Student: The site has a phenylalanine on one of its helices, with a leucine next to it. The target is a protein adenylyltransferase: MPFGIDASKNKLEDFCRRWKIREMSLFGSALRDDFTPESDIDILVSFFEDARWSLFDWVDMIEELKEITGREVDLVEQESLRNPFRRRTILANREIIYAATRS

The starting design is a helical minibinder: SVKEYFKKFIKLLKKFLKKNKKKMSKDAIKMVKKMIKELDKKGEKHSKVNDRKGFLTFAKQVLKRIANISGDDDDMDDELEEMLKELE

The predicted pose of the binder on its target:
């Protein structure tokens, strides 16, 4: 685990269940050798189809993740990636850290 | 006031959308329009956005989300960064 995500695993699983997250992944600098204690964590999420979150919910998610991880968080929703090259690159270079067991 | 901060933010976002919609997909335009409507309808009611610092934190996250939705365009990204400075 590139930054000790195992220490927060229970909190992240609870977070994902509460926010109806189907899959959560690390990408970007969190997976590279140049990652530092000062680096932001790039997190990719996908939601179950019945999730209906507002902009205010989105910001609440980010603030909760900052508390859980102790770092600044850049949160990206998989379905909001409209550039197909960027979307493909992120998906090819991610590390899945949570996947829901129900479909 | 927080109400005035949201009014200015909505005005700048509408200007951004009008200027850049030819570079944006139809889905991206729809998503940003929905965000503007949410800000107009509910903006000053969020308890965590009750002062200037809270507003700027919130606005920064909204602008980051718009950048991800709008695609990878340096001129649009620069414009969104400048918008955050104008809100300060």
């Amino acid at each position: 685990m590139p930054f000790g995500i195992d220490a927060s695993k229970n909190k992240l699983e609870d977070f994902c269940r509460r926010w109806k997250i189907r899959e959560m992944s690390l990408f970007g600098s969190a997976l590279r050798d140049d990652f530092t204690p000062e680096s932001d964590i790039d997190i990719l999420v996908s939601f179950f189809e019945d999730a209906r979150w507002s902009l205010f919910d989105w910001v609440d998610m980010i603030e909760e993740l900052k508390e859980i991880t102790g770092r600044e968080v850049d949160l990206v929703e998989q379905e909001s990636l409209r550039n197909p090259f960027r979307r493909r690159t992120i998906l090819a270079n991610r590390e899945i850290i949570y996947a829901a067991t129900r479909s | 006031s927080v109400k005035e901060y949201f009014k200015k933010f909505i005005k700048l976002l509408k200007k951004f959308l009008k200027k850049n919609k030819k570079k944006m997909s139809k889905d991206a335009i729809k998503m940003v329009k929905k965000m503007i409507k949410e800000l107009d309808k509910k903006g000053e009611k969020h308890s965590k956005v009750n002062d200037r610092k809270g507003f700027l934190t919130f606005a920064k996250q909204v602008l980051k989300r718009i950048a991800n939705i709008s695609g990878d365009d340096d001129d649009m990204d620069d414009e969104l960064e400048e918008m955050l400075k104008e809100l300060e």

Tutor: Those are the target's F56 and L55, which face the binder's second and third helices. Nearby, the target's D74, E77 and R86 offer charged partners. Every structure and binding effect here, however plausible, is computed and not measured.

Student: The first candidate changes the binder's H to R at position 46 and K to N at position 64. H46, in a loop, rests on the target's F56, while K64, in the third helix, pairs with its D74. Which way does predicted binding move?

Tutor: It stays flat, so the starting design remains the current lead. R46 keeps F56 and adds a salt bridge to the target's D57. The bridges from K64 to D74 and from the binder's K48 to the target's D60 disappear. Gains and losses may cancel.

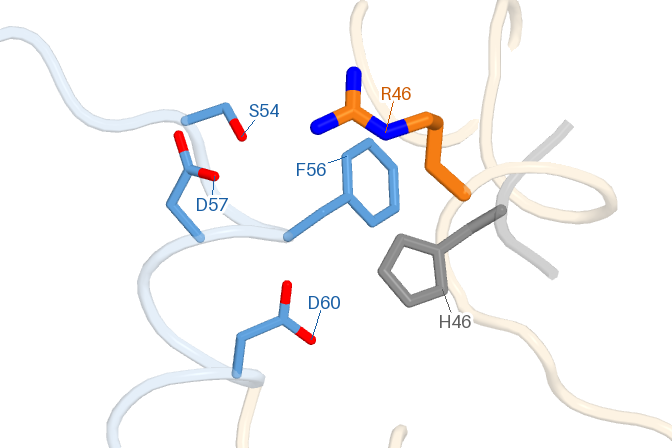
H to R at position 46 near the target's F56 and D57, with the old side chain gray, the new one orange and target residues blue. In every panel, a dashed line is a polar contact in that particular model; the description keeps to bonds found in a majority of the models.

Student: Next come E to T at position 38 and K to L at position 64. E38, in the second helix, touches the target's S54 and hydrogen-bonds to its L55 backbone; K64 pairs with D74. Improvement or regression?

Tutor: A large predicted regression. The complex cannot be modelled reliably, so the new contacts are unknown. Threonine may be too short for the backbone bond, and leucine cannot pair with a charge, but either edit could be responsible.

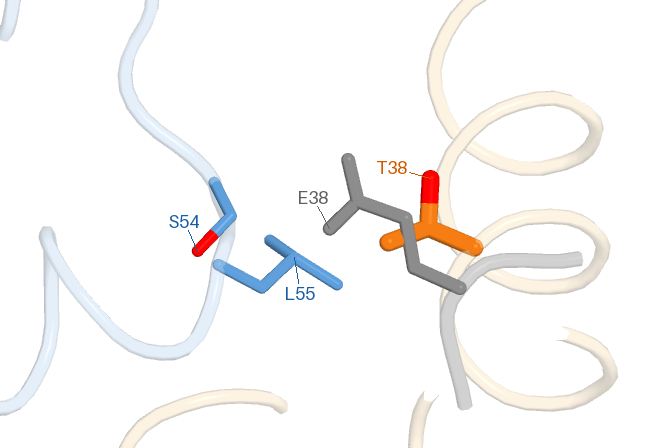
E to T at position 38, with the target's S54 and L55.

Student: What about G to A at position 43, in the second helix, where glycine only grazes the target's F56? Is affinity enhanced?

Tutor: Yes, in the prediction, and this becomes the current lead. A43 has no lasting target contact, but the binder's D27 and M31 now engage the target's R82, and its V49 meets F56. Alanine favors helices more than glycine does, so it may steady this one.

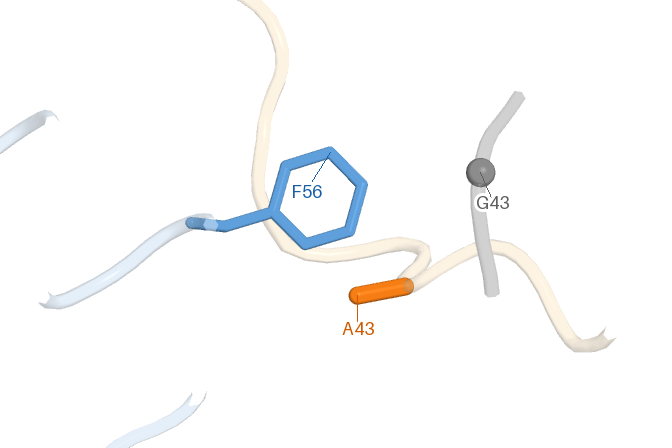
G to A at position 43 near the target's F56, with the old binder overlaid on the new pose.

Student: Now M to I at position 31. This second-helix methionine lies against the target's S80 and R82. True or false: the candidate binds less tightly than the current lead.

Tutor: True, as modelled. I31 loses S80 and only brushes R82. A shorter, branched side chain probably lacks methionine's flexible reach.

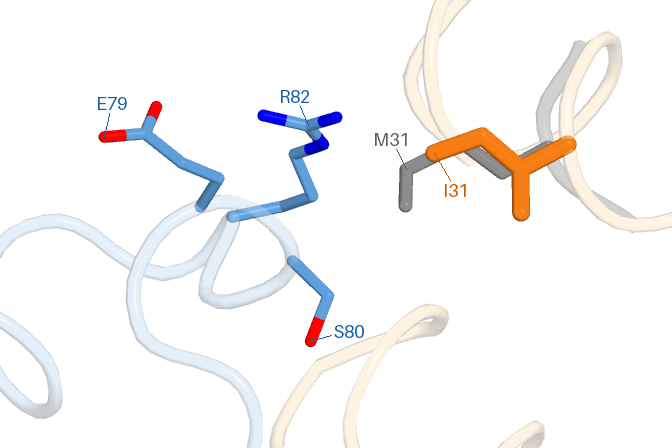
M to I at position 31, with the target's S80 and R82.

Student: Take E to Q at position 38 with K to L at position 48. E38 touches the target's S54 and L55 and bonds to the L55 backbone; K48, in a loop, now only skims D60. A colleague expects poorer binding. Do you agree?

Tutor: Yes, the prediction is poorer. Q38 keeps S54 and the hydrogen bond but no longer nestles against L55, and L48 grazes the target's V59. The binder's D27 and M31 stop resting on R82. Both edits remove a charge, and this pair cannot show which matters.

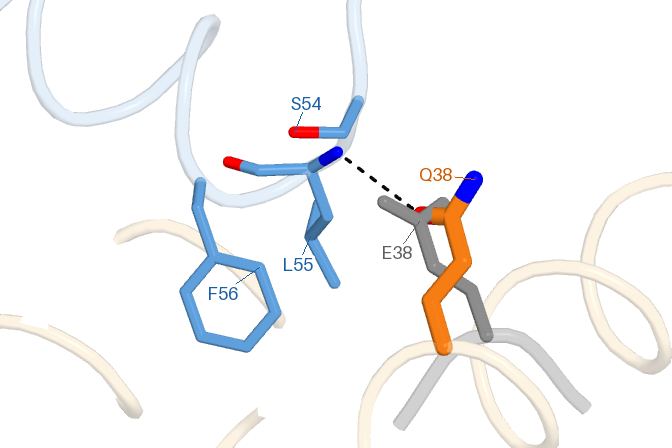
E to Q at position 38, with the target's S54, L55 and F56.

Student: Suppose we change M to L at position 35 and N to Y at position 68. M35, in the second helix, sits on the target's L55; N68, in the third, hydrogen-bonds to its R86. Where does binding go?

Tutor: Downward, by prediction. L35 still meets L55, while Y68 lies against the target's V76, L81 and R86 without the hydrogen bond. Trading that bond for bulk may be costly, though the leucine could also contribute.

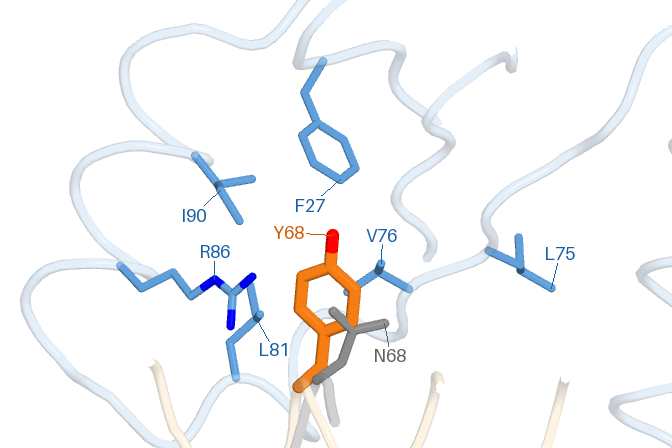
N to Y at position 68, with the target's V76, L81 and R86.

Student: And K to L at position 48 alone, where lysine lightly touches the target's D60? Better or worse than the current lead?

Tutor: Predicted binding is worse. L48 presses against D60, and the binder's D27 and M31 lose the target's R82. Leucine is probably a poor neighbor for a carboxylate. This edit could also account for the earlier decline alongside Q38.

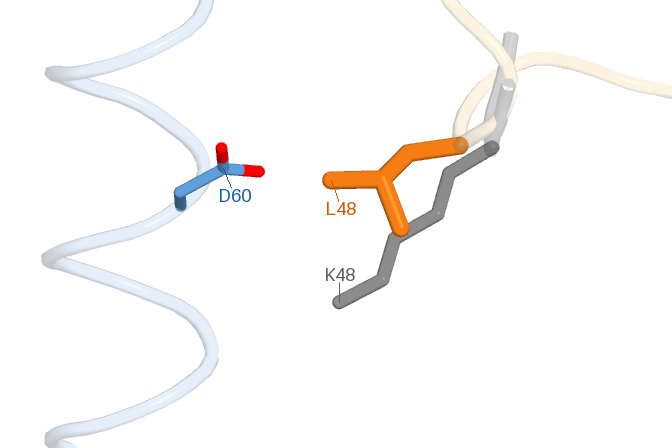
K to L at position 48, beside the target's D60.

Student: Consider L to F at position 39, a second-helix leucine in contact with the target's L55. Does that enhance affinity?

Tutor: No, computed affinity is greatly diminished. F39 still touches L55, but the binder's V62 no longer does. The larger ring likely crowds a snug hydrophobic cluster and holds the third helix away.

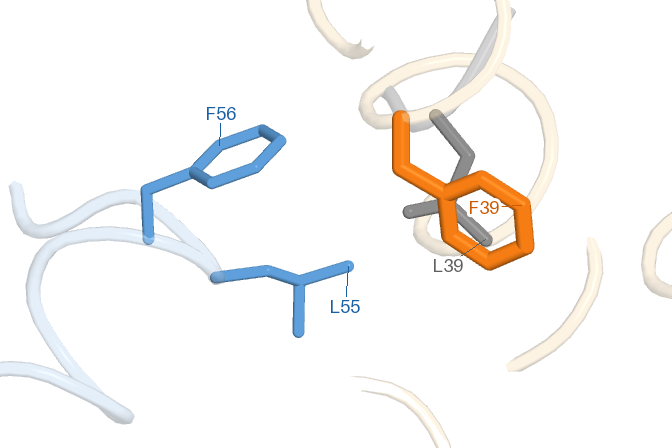
L to F at position 39, with the target's L55 and F56.

Student: Here is K to Y at position 64, replacing the lysine that pairs with the target's D74. True or false: binding is weaker.

Tutor: True, it is predicted to be much weaker. Y64 finds no stable partner, and the binder's M31 loses the target's R82. The earlier N64 candidate also lacks the salt bridge yet holds level, so either R46 compensates there or a bulky, less polar side chain is an added problem here.

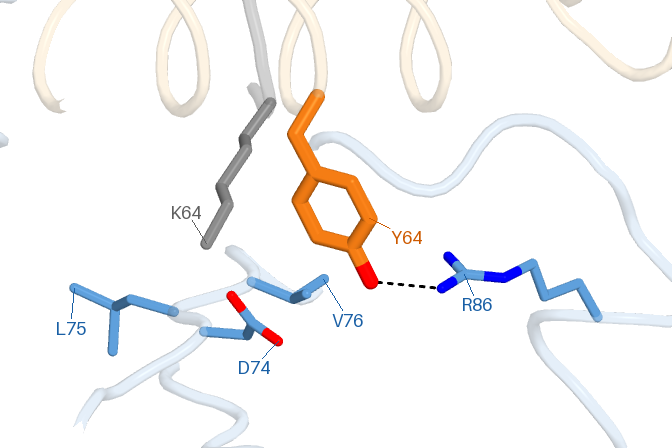
K to Y at position 64, with the target's D74, V76 and R86.

Student: Next is R to A at position 65, in the third helix. The arginine lies along the target's W58 and forms a salt bridge with its E77. My colleague suspects weaker binding. Is that so?

Tutor: Yes, far weaker in the model. A65 holds neither partner, and the binder's D27 and M31 lose the target's R82. Arginine seems to do two jobs, covering an aromatic ring and matching a negative charge, and a methyl group can replace neither.

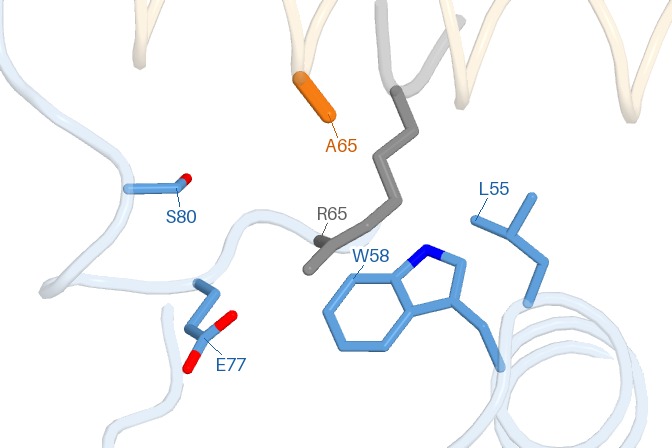
R to A at position 65, with the target's W58 and E77.

Student: Now combine M to I at position 31 with M to Y at position 35. M31 touches the target's S80 and R82, and M35 its L55. In which direction does binding shift?

Tutor: The predicted shift is downward. Y35 keeps L55, but I31 has no persistent contact. The binder's N68 and D72 gain contacts along the target's L81 to N83 loop, while its D27 loses R82. Since I31 is unfavorable alone, the tyrosine need not be at fault.

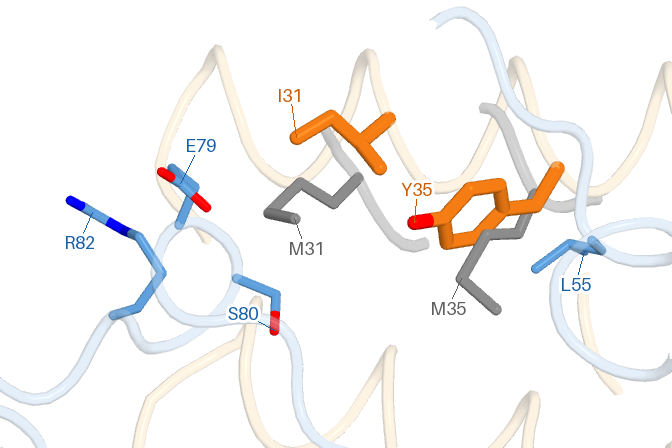
M to I at position 31 and M to Y at position 35, with the target's L55, S80 and R82.

Student: In the first helix, the binder's F6 rests against the target's F56. Is F to Y at position 6 an improvement or a regression?

Tutor: A regression, as computed. Y6 scarcely reaches F56, and the binder's M31 loses the target's R82. The added hydroxyl may fit poorly in these nonpolar surroundings.

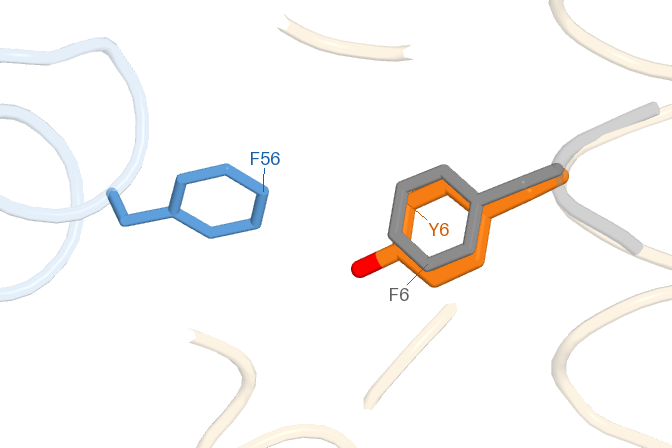
F to Y at position 6, near the target's F56.

Student: What of M to Y at position 35 with Q to K at position 61? M35 touches the target's L55, and Q61, in the third helix, touches its V59 and I62. Does affinity rise?

Tutor: No, predicted affinity is comparable, and the current lead stays. Both positions keep their partners, and K61 adds a salt bridge to the target's E63. However, the binder's D27 loses R82 and its M31 loses S80, which may offset that gain.

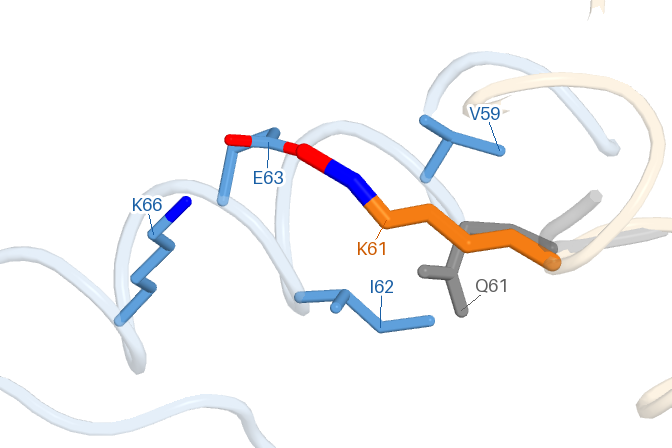
Q to K at position 61, with the target's V59, I62 and E63.

Student: Then M to Y at position 35 with N to T at position 68, where M35 meets the target's L55 and N68 bonds to its R86. True or false: this binds less tightly.

Tutor: False; it is predicted to bind more tightly and becomes the current lead, carrying A43, Y35 and T68. Y35 stays on L55. T68 keeps the R86 hydrogen bond and adds contact with the target's S80 and L81. The binder's G71 and D72 engage the target's N83, although D27 loses R82 and M31 loses S80. Threonine's hydroxyl and methyl plausibly suit this partly polar spot, but neither edit appears alone, so the credit belongs to the pair.

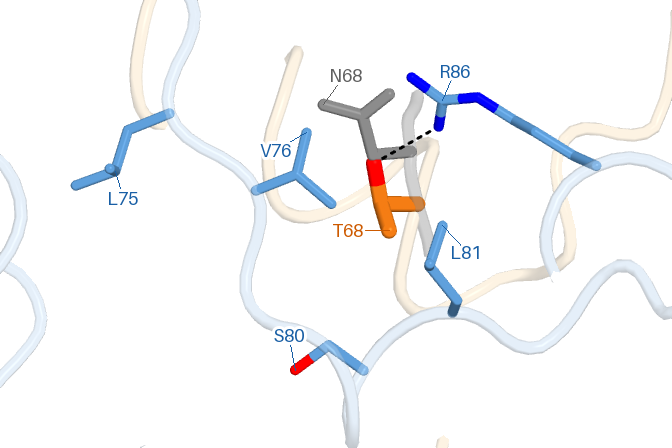
N to T at position 68, with the target's S80, L81 and R86.

Student: Consider E to Q at position 38 with D to E at position 73. E38 holds the target's S54 and L55 backbone; D73, in a loop, has no regular partner. My colleague expects this to trail the current lead. Your view?

Tutor: The prediction agrees with your colleague. Q38 keeps both contacts. E73 hydrogen-bonds to the target's N83 and pairs with R86, but the binder's D72 loses its own links to them, so this may be merely an exchange. The contacts don't clearly explain the decline, and either edit could cause it.

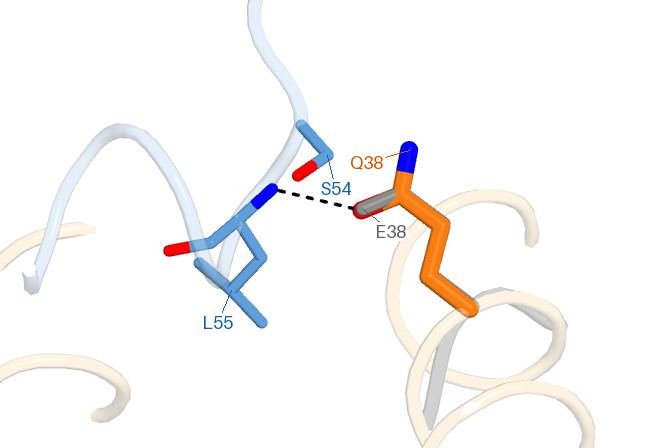
E to Q at position 38, with the target's S54 and L55.

Student: How does binding move with V to I at position 32, a second-helix residue without a lasting target contact?

Tutor: Predicted binding stays level, and the edit is not kept. I32 also stays off the interface, so the extra carbon probably matters little.

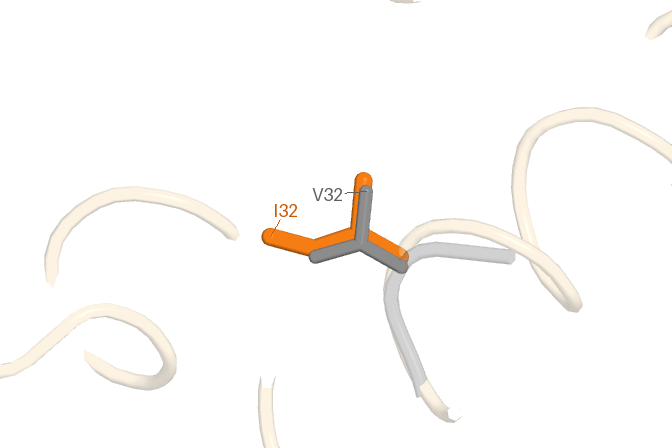
V to I at position 32, with no target residue close enough to draw.

Student: The binder's K42, in the second helix, leans on the target's F56. Is K to N at position 42 a gain or a loss?

Tutor: Neither; it is modelled on par, and the current lead stands. N42 still touches F56, suggesting that this contact needs neither lysine's charge nor its full length.

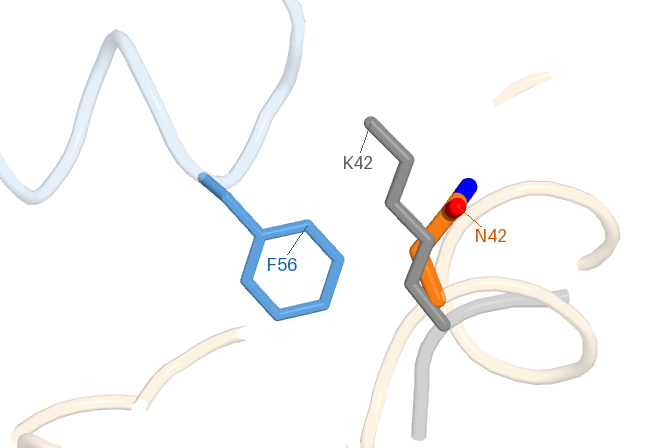
K to N at position 42, beside the target's F56.

Student: Take H to S at position 46 with G to D at position 54. H46 touches the target's F56, while the binder's G54, in the third helix, has no steady partner. Is affinity enhanced?

Tutor: No, it is predicted to be similar, so neither edit is kept. Neither new residue maintains a target contact. The histidine's contact seems dispensable, unless the aspartate compensates.

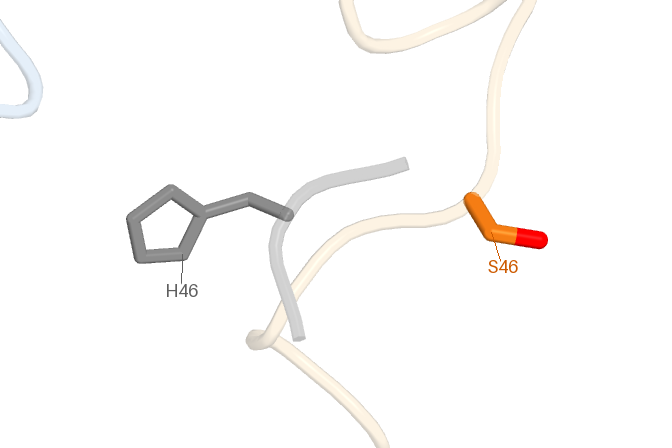
H to S at position 46, with the old binder overlaid on the new pose and no target residue near enough to draw.

Student: Which design comes out best overall?

Tutor: The one with M to Y at position 35, G to A at position 43 and N to T at position 68. It has a confidently modelled interface and is predicted to bind better than the start: SVKEYFKKFIKLLKKFLKKNKKKMSKDAIKMVKKYIKELDKKAEKHSKVNDRKGFLTFAKQVLKRIATISGDDDDMDDELEEMLKELE

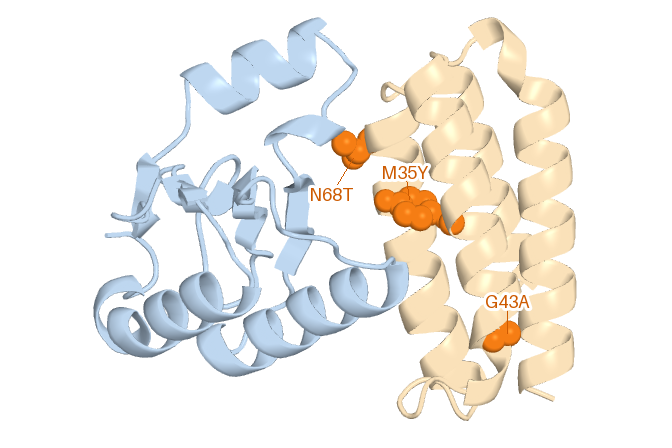
The whole final complex, with the target pale blue, the binder pale orange and the side chains that differ from the start as orange spheres.

Student: So what does this target want from a binder?

Tutor: The predictions favor a close hydrophobic fit around the target's L55, F56 and V59, supplied by the binder's Y35, L39, F58 and V62. Around that, they favor E38 bonding to the L55 backbone, R65 spanning the target's W58 and E77, and K64 facing its D74. Small, polar T68, in combination with Y35, suits the target's L81 and R86, with the binder's G71 and D72 at N83. Alanine is preferred to glycine at binder position 43, while positions 32, 42 and 46 appear tolerant. The predictions argue against an aromatic ring at 39 or 64, a hydroxyl on F6, isoleucine at 31, leucine at 48 and cutting R65 back to alanine.